Side-chain replacements in a minibinder against a GatB/YqeY domain-containing protein

Target sequence: MSLKEQLASDLKEAMKEKNQLRKNVITMIRSDIKQVEVDSRVELTDEDVIGIISKQVKQRRDALDEFSKGEREDLVKQAKEEIRWLMTYLPEQLSEEEVSRIVIETKKDVGASSMKDMGMMMAAVLPKLKGRADGKLVSELVKKHLQS

Starting binder, 74 residues: EDLYKLSDAELWYVKNQVKAPIGNFEDDVIHAREEAGEDTGDEEETERLKAAVERIFAGPLAEVDEIFEEIRKR

Predicted starting complex, target first:
């Protein structure tokens, strides 16, 4: 069963359970999928959908950071729950150790040696981790290994 | 007012909080039409009605996007 089909099924479930937050999360994913399919005139694959979901996770994490600075704990709590629902659709997340291993291998592969290579490293690492690692964690680990 | 002070990330979040109920209502209407189509067996009419519902909601959703983009620019 495709992710698009799973999202549709989960939406019906959320409607029956009257789980408003879950409905909102699923609806916004499906809205983004629909917009991309219309704009590109191509039916999205599961890989494409994972990309959309990962982007929404990042967007909510960015908002969560701002809400924490403003001490809006109600919005922080809400955003965290929304992220939890989104994460159920993503593949199993890589540990920090696993991400570090990929970063080290990539550094070796591309010959990166310093912070001026940061852009090259991110361009090479991110496709290997799509949907499986937090962008901030990846960025921090790349910096760590370029500085060492 | 307070919207004009929000960062891009916060404004994106607020926009989605406005759009989600609209999308949920659209999905509820589409679901109801699908159930009615199953009961009557008129799938051609059902698909035509679903397309009409989608056209009805496209305008309001685009308007929300436009309003929040204007806010972001200020």
């Amino acid at each position: 069963m495709s992710l698009k089909e799973q999202l549709a099924s989960d939406l019906k479930e959320a409607m029956k359970e009257k789980n408003q937050l879950r409905k909102n999360v699923i609806t916004m994913i499906r809205s983004d999928i629909k917009q991309v399919e219309v704009d590109s005139r191509v039916e999205l694959t599961d890989e494409d959908v994972i990309g959309i979901i990962s982007k929404q996770v990042k967007q909510r994490r960015d908002a969560l950071d701002e809400f924490s600075k403003g001490e809006r704990e109600d919005l922080v709590k809400q955003a965290k729950e929304e992220i939890r629902w989104l994460m159920t659709y993503l593949p199993e997340q890589l540990s920090e150790e696993e991400v570090s291993r990929i970063v080290i291998e990539t550094k070796k592969d591309v010959g990166a040696s310093s912070m001026k290579d940061m852009g090259m490293m991110m361009a090479a690492v991110l496709p290997k981790l799509k949907g499986r690692a937090d962008g901030k964690l990846v960025s921090e680990l790349v910096k760590k290994h370029l500085q060492s | 007012e307070d919207l004009y002070k929000l960062s891009d990330a916060e404004l994106w979040y607020v926009k989605n909080q406005v759009k989600a109920p609209i999308g949920n209502f659209e999905d509820d209407v589409i679901h109801a039409r699908e159930e009615a189509g199953e009961d009557t067996g008129d799938e051609e009419e059902t698909e035509r009605l679903k397309a009409a519902v989608e056209r009805i909601f496209a305008g309001p959703l685009a308007e929300v996007d436009e309003i929040f983009e204007e806010i972001r620019k200020r």

The site on the target is almost entirely helical. One stretch mixes the nonpolar L11, M15 and M28 with the polar Q20, N24 and T27 and the basic K12, K23, R30 and K34. Another, from Q56 to E82, offers the nonpolar A63, F67, L75 and A79 among charged and polar neighbours, with R72 in a loop. All structures and outcomes here are computed rather than measured, so the effects on binding may be mistaken. Replacements are always in the binder, and the starting design is the first running best.

1. What do Q17→S and D28→Y do in the binder's first helix? The starting design has no reliable placement on the target, so neither old residue has assignable contacts. Prediction: The variant is a poorer predicted binder and is set aside. Its placement is also uncertain, leaving no contacts to explain the result.

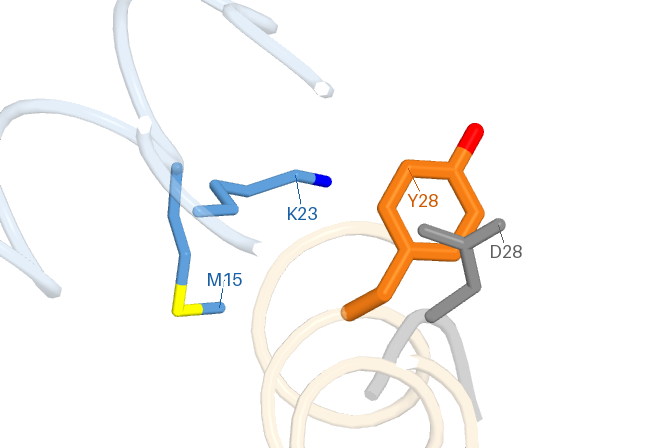
D28→Y near target M15 and K23, with the binders superimposed, the old side chain gray, the new one orange and target residues blue. In every panel, a dashed line is a polar contact in that particular model; only those that persist from model to model count as bonds in the text.

2. Still without dependable contacts as a guide, what follows from N24→S and R33→I in the same helix? Prediction: This is a far better predicted binder and becomes the running best. It takes up a defined position, with binder S24 hydrogen-bonding to target Q20 and I33 making no lasting target contact. A small polar side chain may suit position 24, but neither replacement can be credited alone.

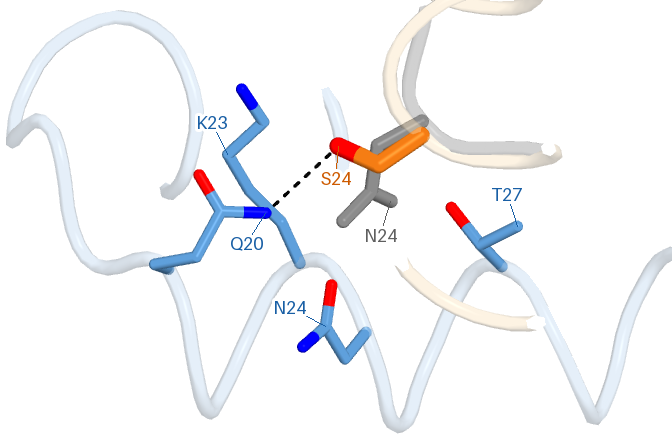
Binder N24→S beside target Q20, K23, N24 and T27.

3. In the first helix, binder A9 rests against target D62 and A63, and binder N16 against target M28. How do A9→P and N16→M fare? Prediction: The pair is expected to help, and both are carried forward. P9 keeps alanine's partners and adds target E66, while M16 stays against M28, although binder Q17 loses a hydrogen bond to target E82. Proline may suit the start of the helix, and methionine may be a better neighbour for the nonpolar M28.

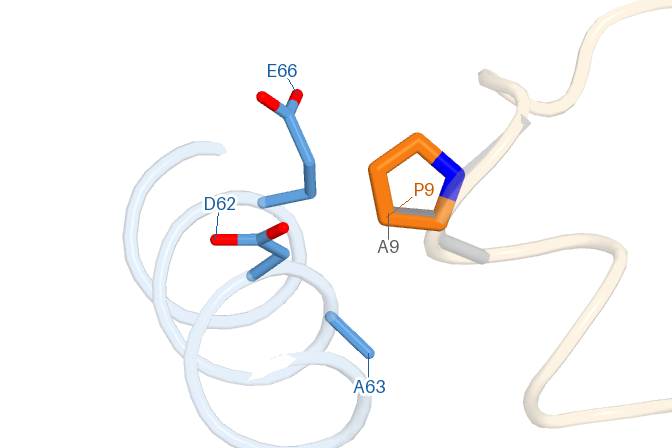
A9→P with target D62, A63 and E66.

4. Binder P9 lies against target D62, A63 and E66, and binder S24 hydrogen-bonds to target Q20. What comes of P9→R with S24→N? Prediction: The combination is expected to hurt and is dropped. R9 forms a salt bridge with E66 but leaves A63, while binder N24 trades Q20 for contact with target K23 and hydrogen bonds to target N24 and T27. Binder E26 gains a salt bridge to target K34, and binder S7 leaves E66. The new polar links apparently do not make up for the altered fit.

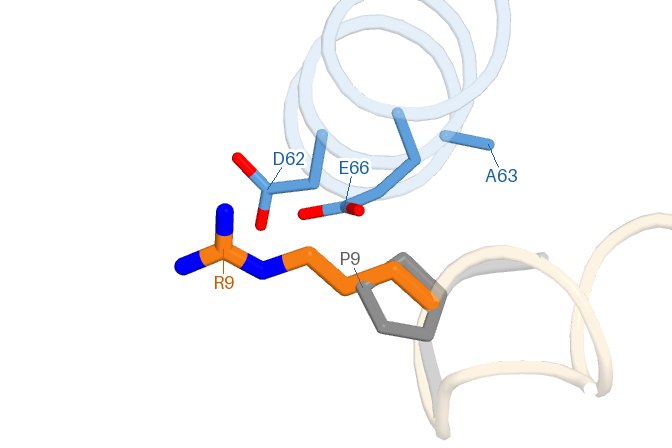
P9→R with target D62, A63 and E66.

5. Binder E10, early in the first helix, touches target F67 and the like-charged E66, while S24 bonds to target Q20. What is the effect of E10→P and S24→A? Prediction: They are predicted to be severely damaging, and neither is kept. P10 retains only F67, and A24 touches target K23 without the hydrogen bond. Binder P9 shifts from target D62 and A63 to F67 and L75. A second consecutive proline may distort the helix, and the missing hydroxyl could add to the cost.

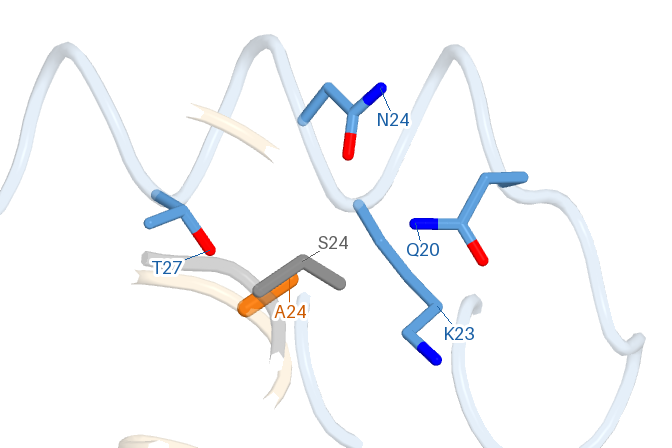
S24→A among target Q20, K23, N24 and T27.

6. Binder E10 sits against target E66 and F67, and E54, in the second helix, forms a salt bridge with target K34. What happens with E10→N and E54→K? Prediction: The result is a poorer predicted binder, so both glutamates stay. N10 keeps both contacts without the like charge, but K54 only grazes K34. Losing the salt bridge may outweigh any relief near E66.

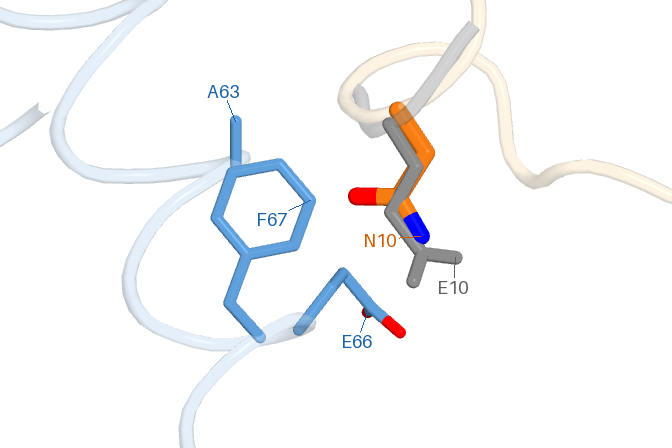
E10→N near target A63, E66 and F67.

7. Further along the first helix, D27 touches target L11, hydrogen-bonds to T27 and forms a salt bridge with R30. Binder H31 lies against target K12 and M15. How do D27→N and H31→F compare? Prediction: Together they are expected to hurt and are discarded. N27 keeps L11 and T27 but loses the salt bridge, F31 keeps histidine's partners, and binder S24 switches its hydrogen bond from target Q20 to N24. The missing charge opposite R30 is a plausible cause, though it is not tested alone.

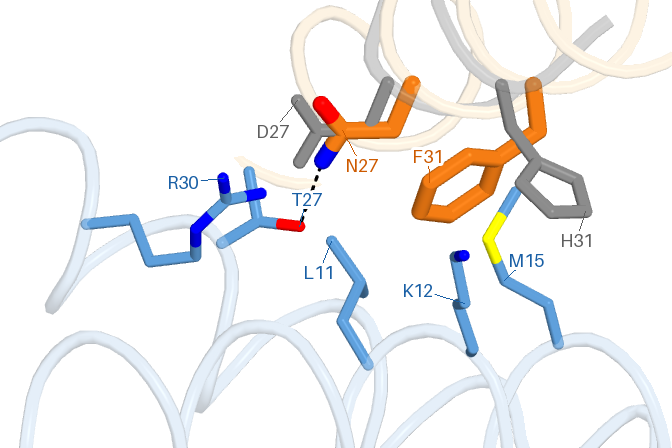
D27→N and H31→F with target L11, K12, M15, T27 and R30.

8. E1, in the binder's N-terminal loop, has no persistent contact with the target. Does E1→M matter? Prediction: It is expected to help greatly, and this variant becomes the running best. M1 merely brushes target R72, too little to explain so large an effect. Removing a negative charge from an acidic binder might contribute.

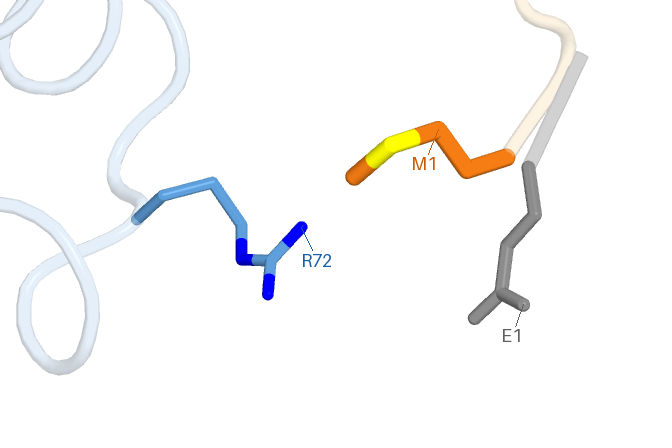
E1→M near target R72.

9. In the first helix, binder D28 forms a salt bridge with target K23, and H31 now rests on target M15. What do D28→I and H31→Q bring? Prediction: They make a poorer predicted binder, leaving the running best unchanged. I28 meets M15 instead of pairing with K23, and Q31 only skims target K12 and M15. The new nonpolar contact probably cannot repay a lost charge pair and looser packing at position 31.

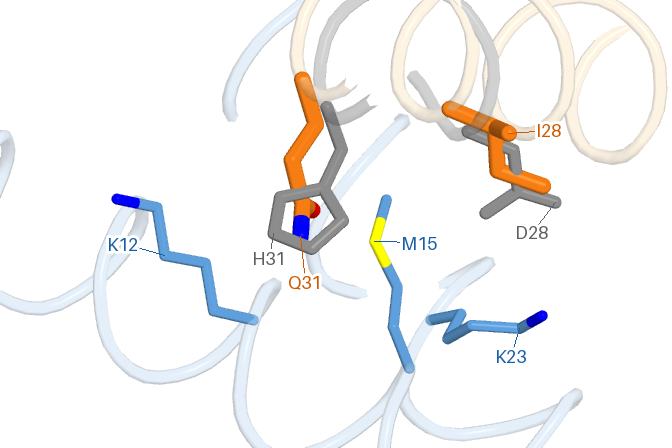
D28→I and H31→Q with target K12, M15 and K23.

10. Binder E10 touches target E66 and F67, while nearby W12 lies against target Q59 and R60. How does the design respond to E10→F and W12→Q? Prediction: The pair is predicted to be damaging and is not retained. F10 adds target L75, but Q12 loses R60. Binder S7 and Q17 gain hydrogen bonds to target E66 and E82, while binder P9 leaves target A63 and M16 leaves target M28. Tryptophan's broad ring may supply packing that glutamine cannot.

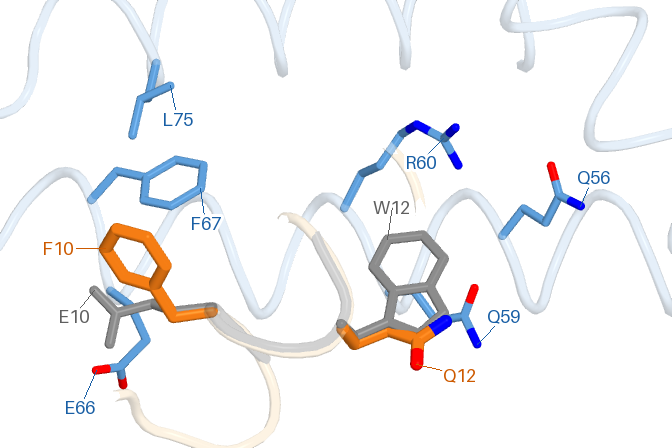
E10→F and W12→Q with target Q56, Q59, R60, E66, F67 and L75.

11. From the same contacts, E10 on target E66 and F67 and W12 on target Q59 and R60, what about E10→Y with W12→G? Prediction: This pairing is also expected to hurt, so E10 and W12 remain. Y10 adds target L75 and a hydrogen bond to target R72, but G12 has no stable contact, and binder P9 again leaves target A63. Glycine removes the ring and tends to weaken helices, which could mask any benefit from tyrosine.

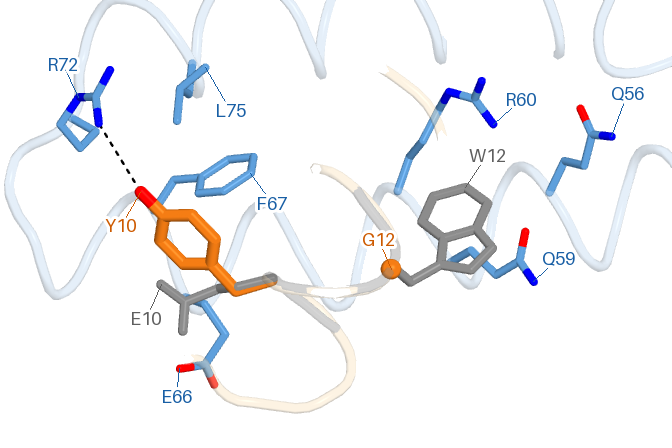
E10→Y and W12→G with target Q56, Q59, R60, E66, F67, R72 and L75.

12. Binder A20, midway along the first helix, nestles against target N24 and M28. What does A20→V do? Prediction: Valine gives a poorer predicted binder, and alanine stays. V20 has the same partners, but binder S24 moves its hydrogen bond from target Q20 to K23, and binder E26 and E34 gain salt bridges to target K34 and K12. The branched side chain likely nudges the helix out of a close fit.

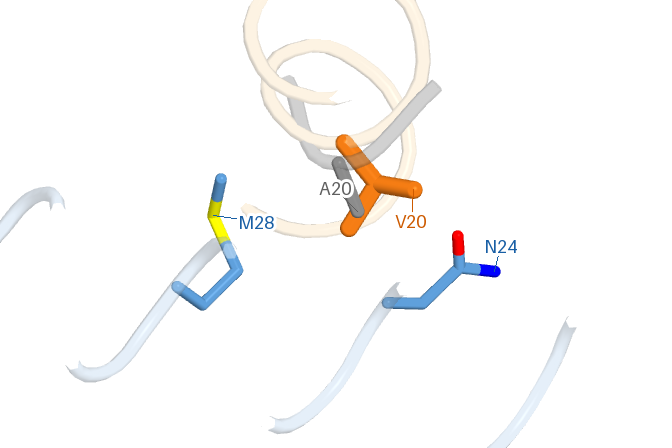
A20→V against target N24 and M28.

13. Binder E54 pairs with target K34 from the second helix. What is the effect of E54→S alone? Prediction: It is predicted to be tolerated, with no clear change, and the running best keeps E54. S54 hardly reaches K34, so the salt bridge appears dispensable. The setback in variant 6 may therefore reflect lysine facing lysine, or the asparagine at position 10.

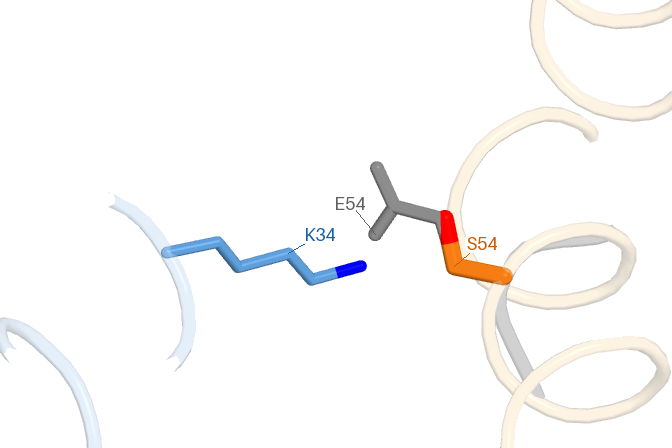
E54→S beside target K34.

14. Binder W12 covers target Q59 and R60, and S24 bonds to target Q20. Where do W12→T and S24→D lead? Prediction: They are expected to hurt and are left behind. D24 keeps the Q20 bond and adds a salt bridge to target K23, but T12 loses R60 and binder P9 leaves target A63. Losing tryptophan is again a likely cost, although aspartate may share the blame.

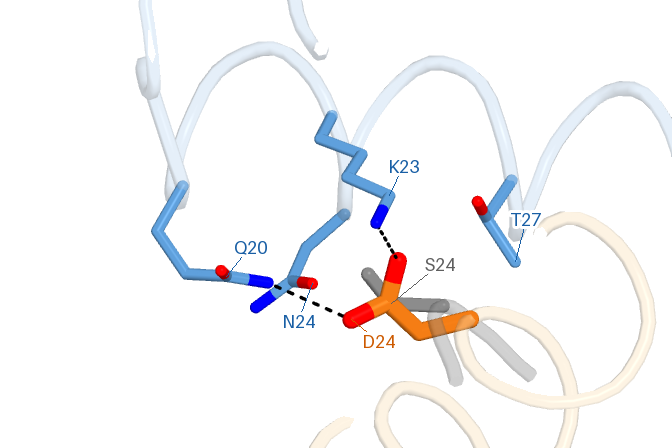
S24→D with target Q20, K23, N24 and T27.

15. Binder E63 and E70, both in the second helix, make no sustained target contact. What results from E63→A and E70→A? Prediction: The variant is about as good a predicted binder as the running best and is not adopted. Neither alanine engages the target, and removing negative charge does not appear to be advantageous everywhere.

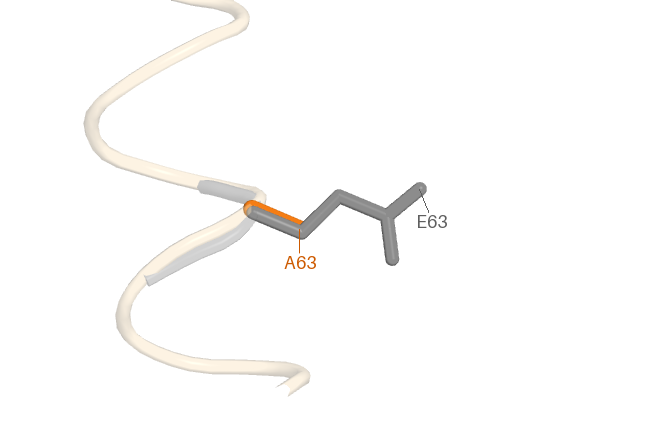
Binder E63→A, with no target residue close enough to draw.

16. Binder W12 contacts target Q59 and R60, while G23, in the same helix, just reaches target T27. How do W12→Y and G23→Y perform? Prediction: The two are predicted to be damaging, and the running best stands. Y12 hydrogen-bonds to Q59 but loses R60. Y23 lies against target T27, M28 and S31, with a backbone hydrogen bond to T27, while binder K19 leaves M28 and P9 leaves target A63. Tyrosine may be too small a ring at position 12, too bulky at 23, or both.

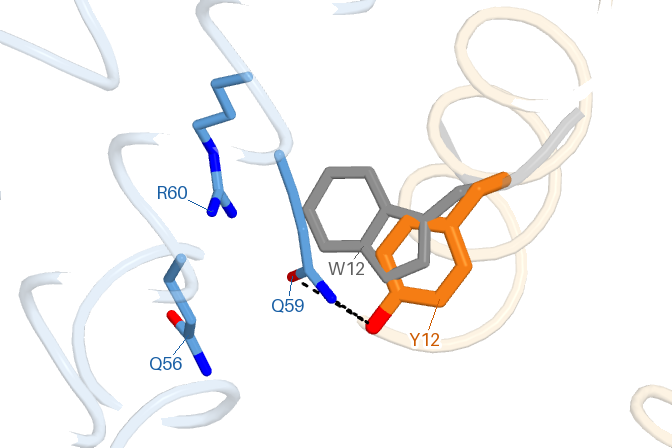
W12→Y with target Q56, Q59 and R60.

17. In the first helix, binder E26 has no regular target partner and H31 touches target M15. What follows from E26→D and H31→Y? Prediction: This is a poorer predicted binder, and neither replacement is kept. D26 remains unengaged, while Y31 keeps M15 and adds target K12. The contacts do not explain the decline, though aspartate's lower helix propensity might contribute.

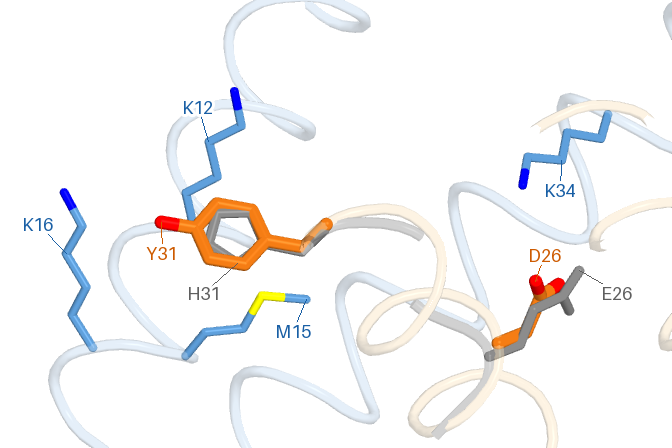
H31→Y and E26→D with target K12, M15, K16 and K34.

18. Binder M1 brushes target R72. Y13, in the first helix, sits among target R60, A63, F67, A79 and E82 and hydrogen-bonds to Q78 and E82. What do M1→Y and Y13→L do? Prediction: They yield a far poorer predicted binder, which is rejected. It can no longer be placed reliably on the target. Leucine lacks tyrosine's ring and hydroxyl, suggesting a lost anchor, but position 1 also matters in variant 8 and could contribute.

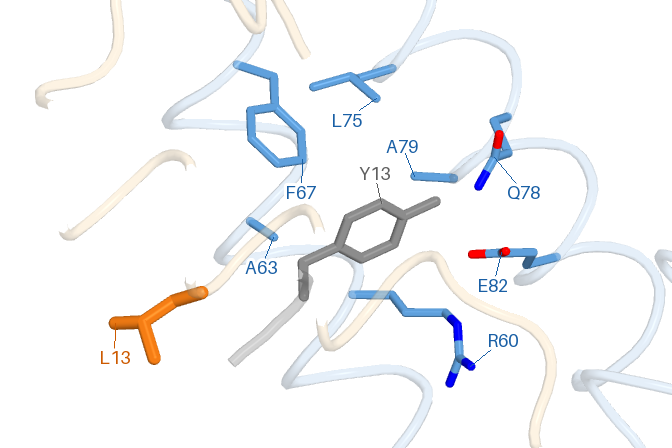
Y13→L, with the binders superimposed, among target R60, A63, F67, L75, Q78, A79 and E82.

19. Binder S7, in the loop before the first helix, touches target E66. How does S7→K fare? Prediction: Lysine is predicted to be tolerated without clear advantage, so serine stays. K7 forms a salt bridge with E66 but also approaches target K69, and the attraction and repulsion may cancel.

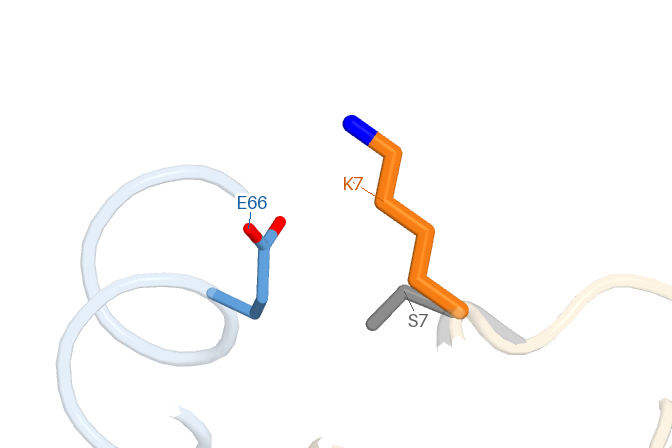
S7→K beside target E66.

The best design overall is variant 8, which carries E1→M, A9→P, N16→M, N24→S and R33→I. It is a far better predicted binder than the start, with a confidently modelled interface.

Final sequence: MDLYKLSDPELWYVKMQVKAPIGSFEDDVIHAIEEAGEDTGDEEETERLKAAVERIFAGPLAEVDEIFEEIRKR

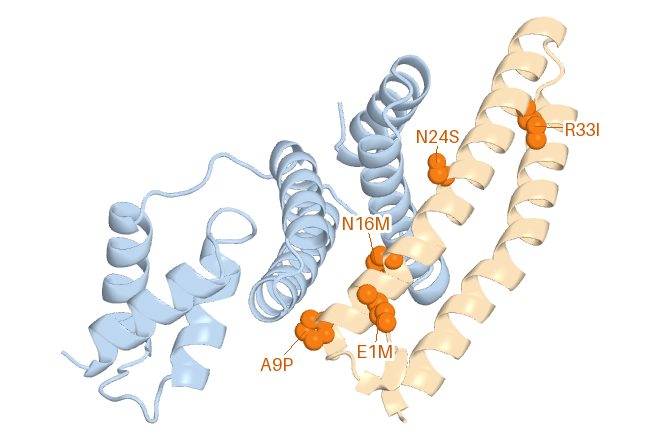
The final complex, with the target pale blue, the binder pale orange and side chains that differ from the start as orange spheres.

Against this target, the predictions favor an interface carried by the binder's first helix. Near its start, they favor P9 against target D62, A63 and E66, the large ring of W12 across target Q59 and R60, and Y13 with its ring by target F67 and its hydrogen bonds to Q78 and E82. In the middle, nonpolar M16 and small A20 meet target M28. Further along, small polar S24 bonds to target Q20, acidic D27 and D28 pair with target R30 and K23, and H31 rests on target M15. Most of these preferences come from paired replacements. Only alanine over valine at 20 and, outside the helix, methionine over glutamate at 1 are shown in isolation.

The predictions are permissive toward the replacements tried at binder positions 7, 63 and 70, and toward serine at 54. They disfavor variants that shrink W12 or Y13, add a proline at 10, enlarge A20, or remove the charge at 27 or 28, even when new hydrogen bonds or salt bridges appear elsewhere.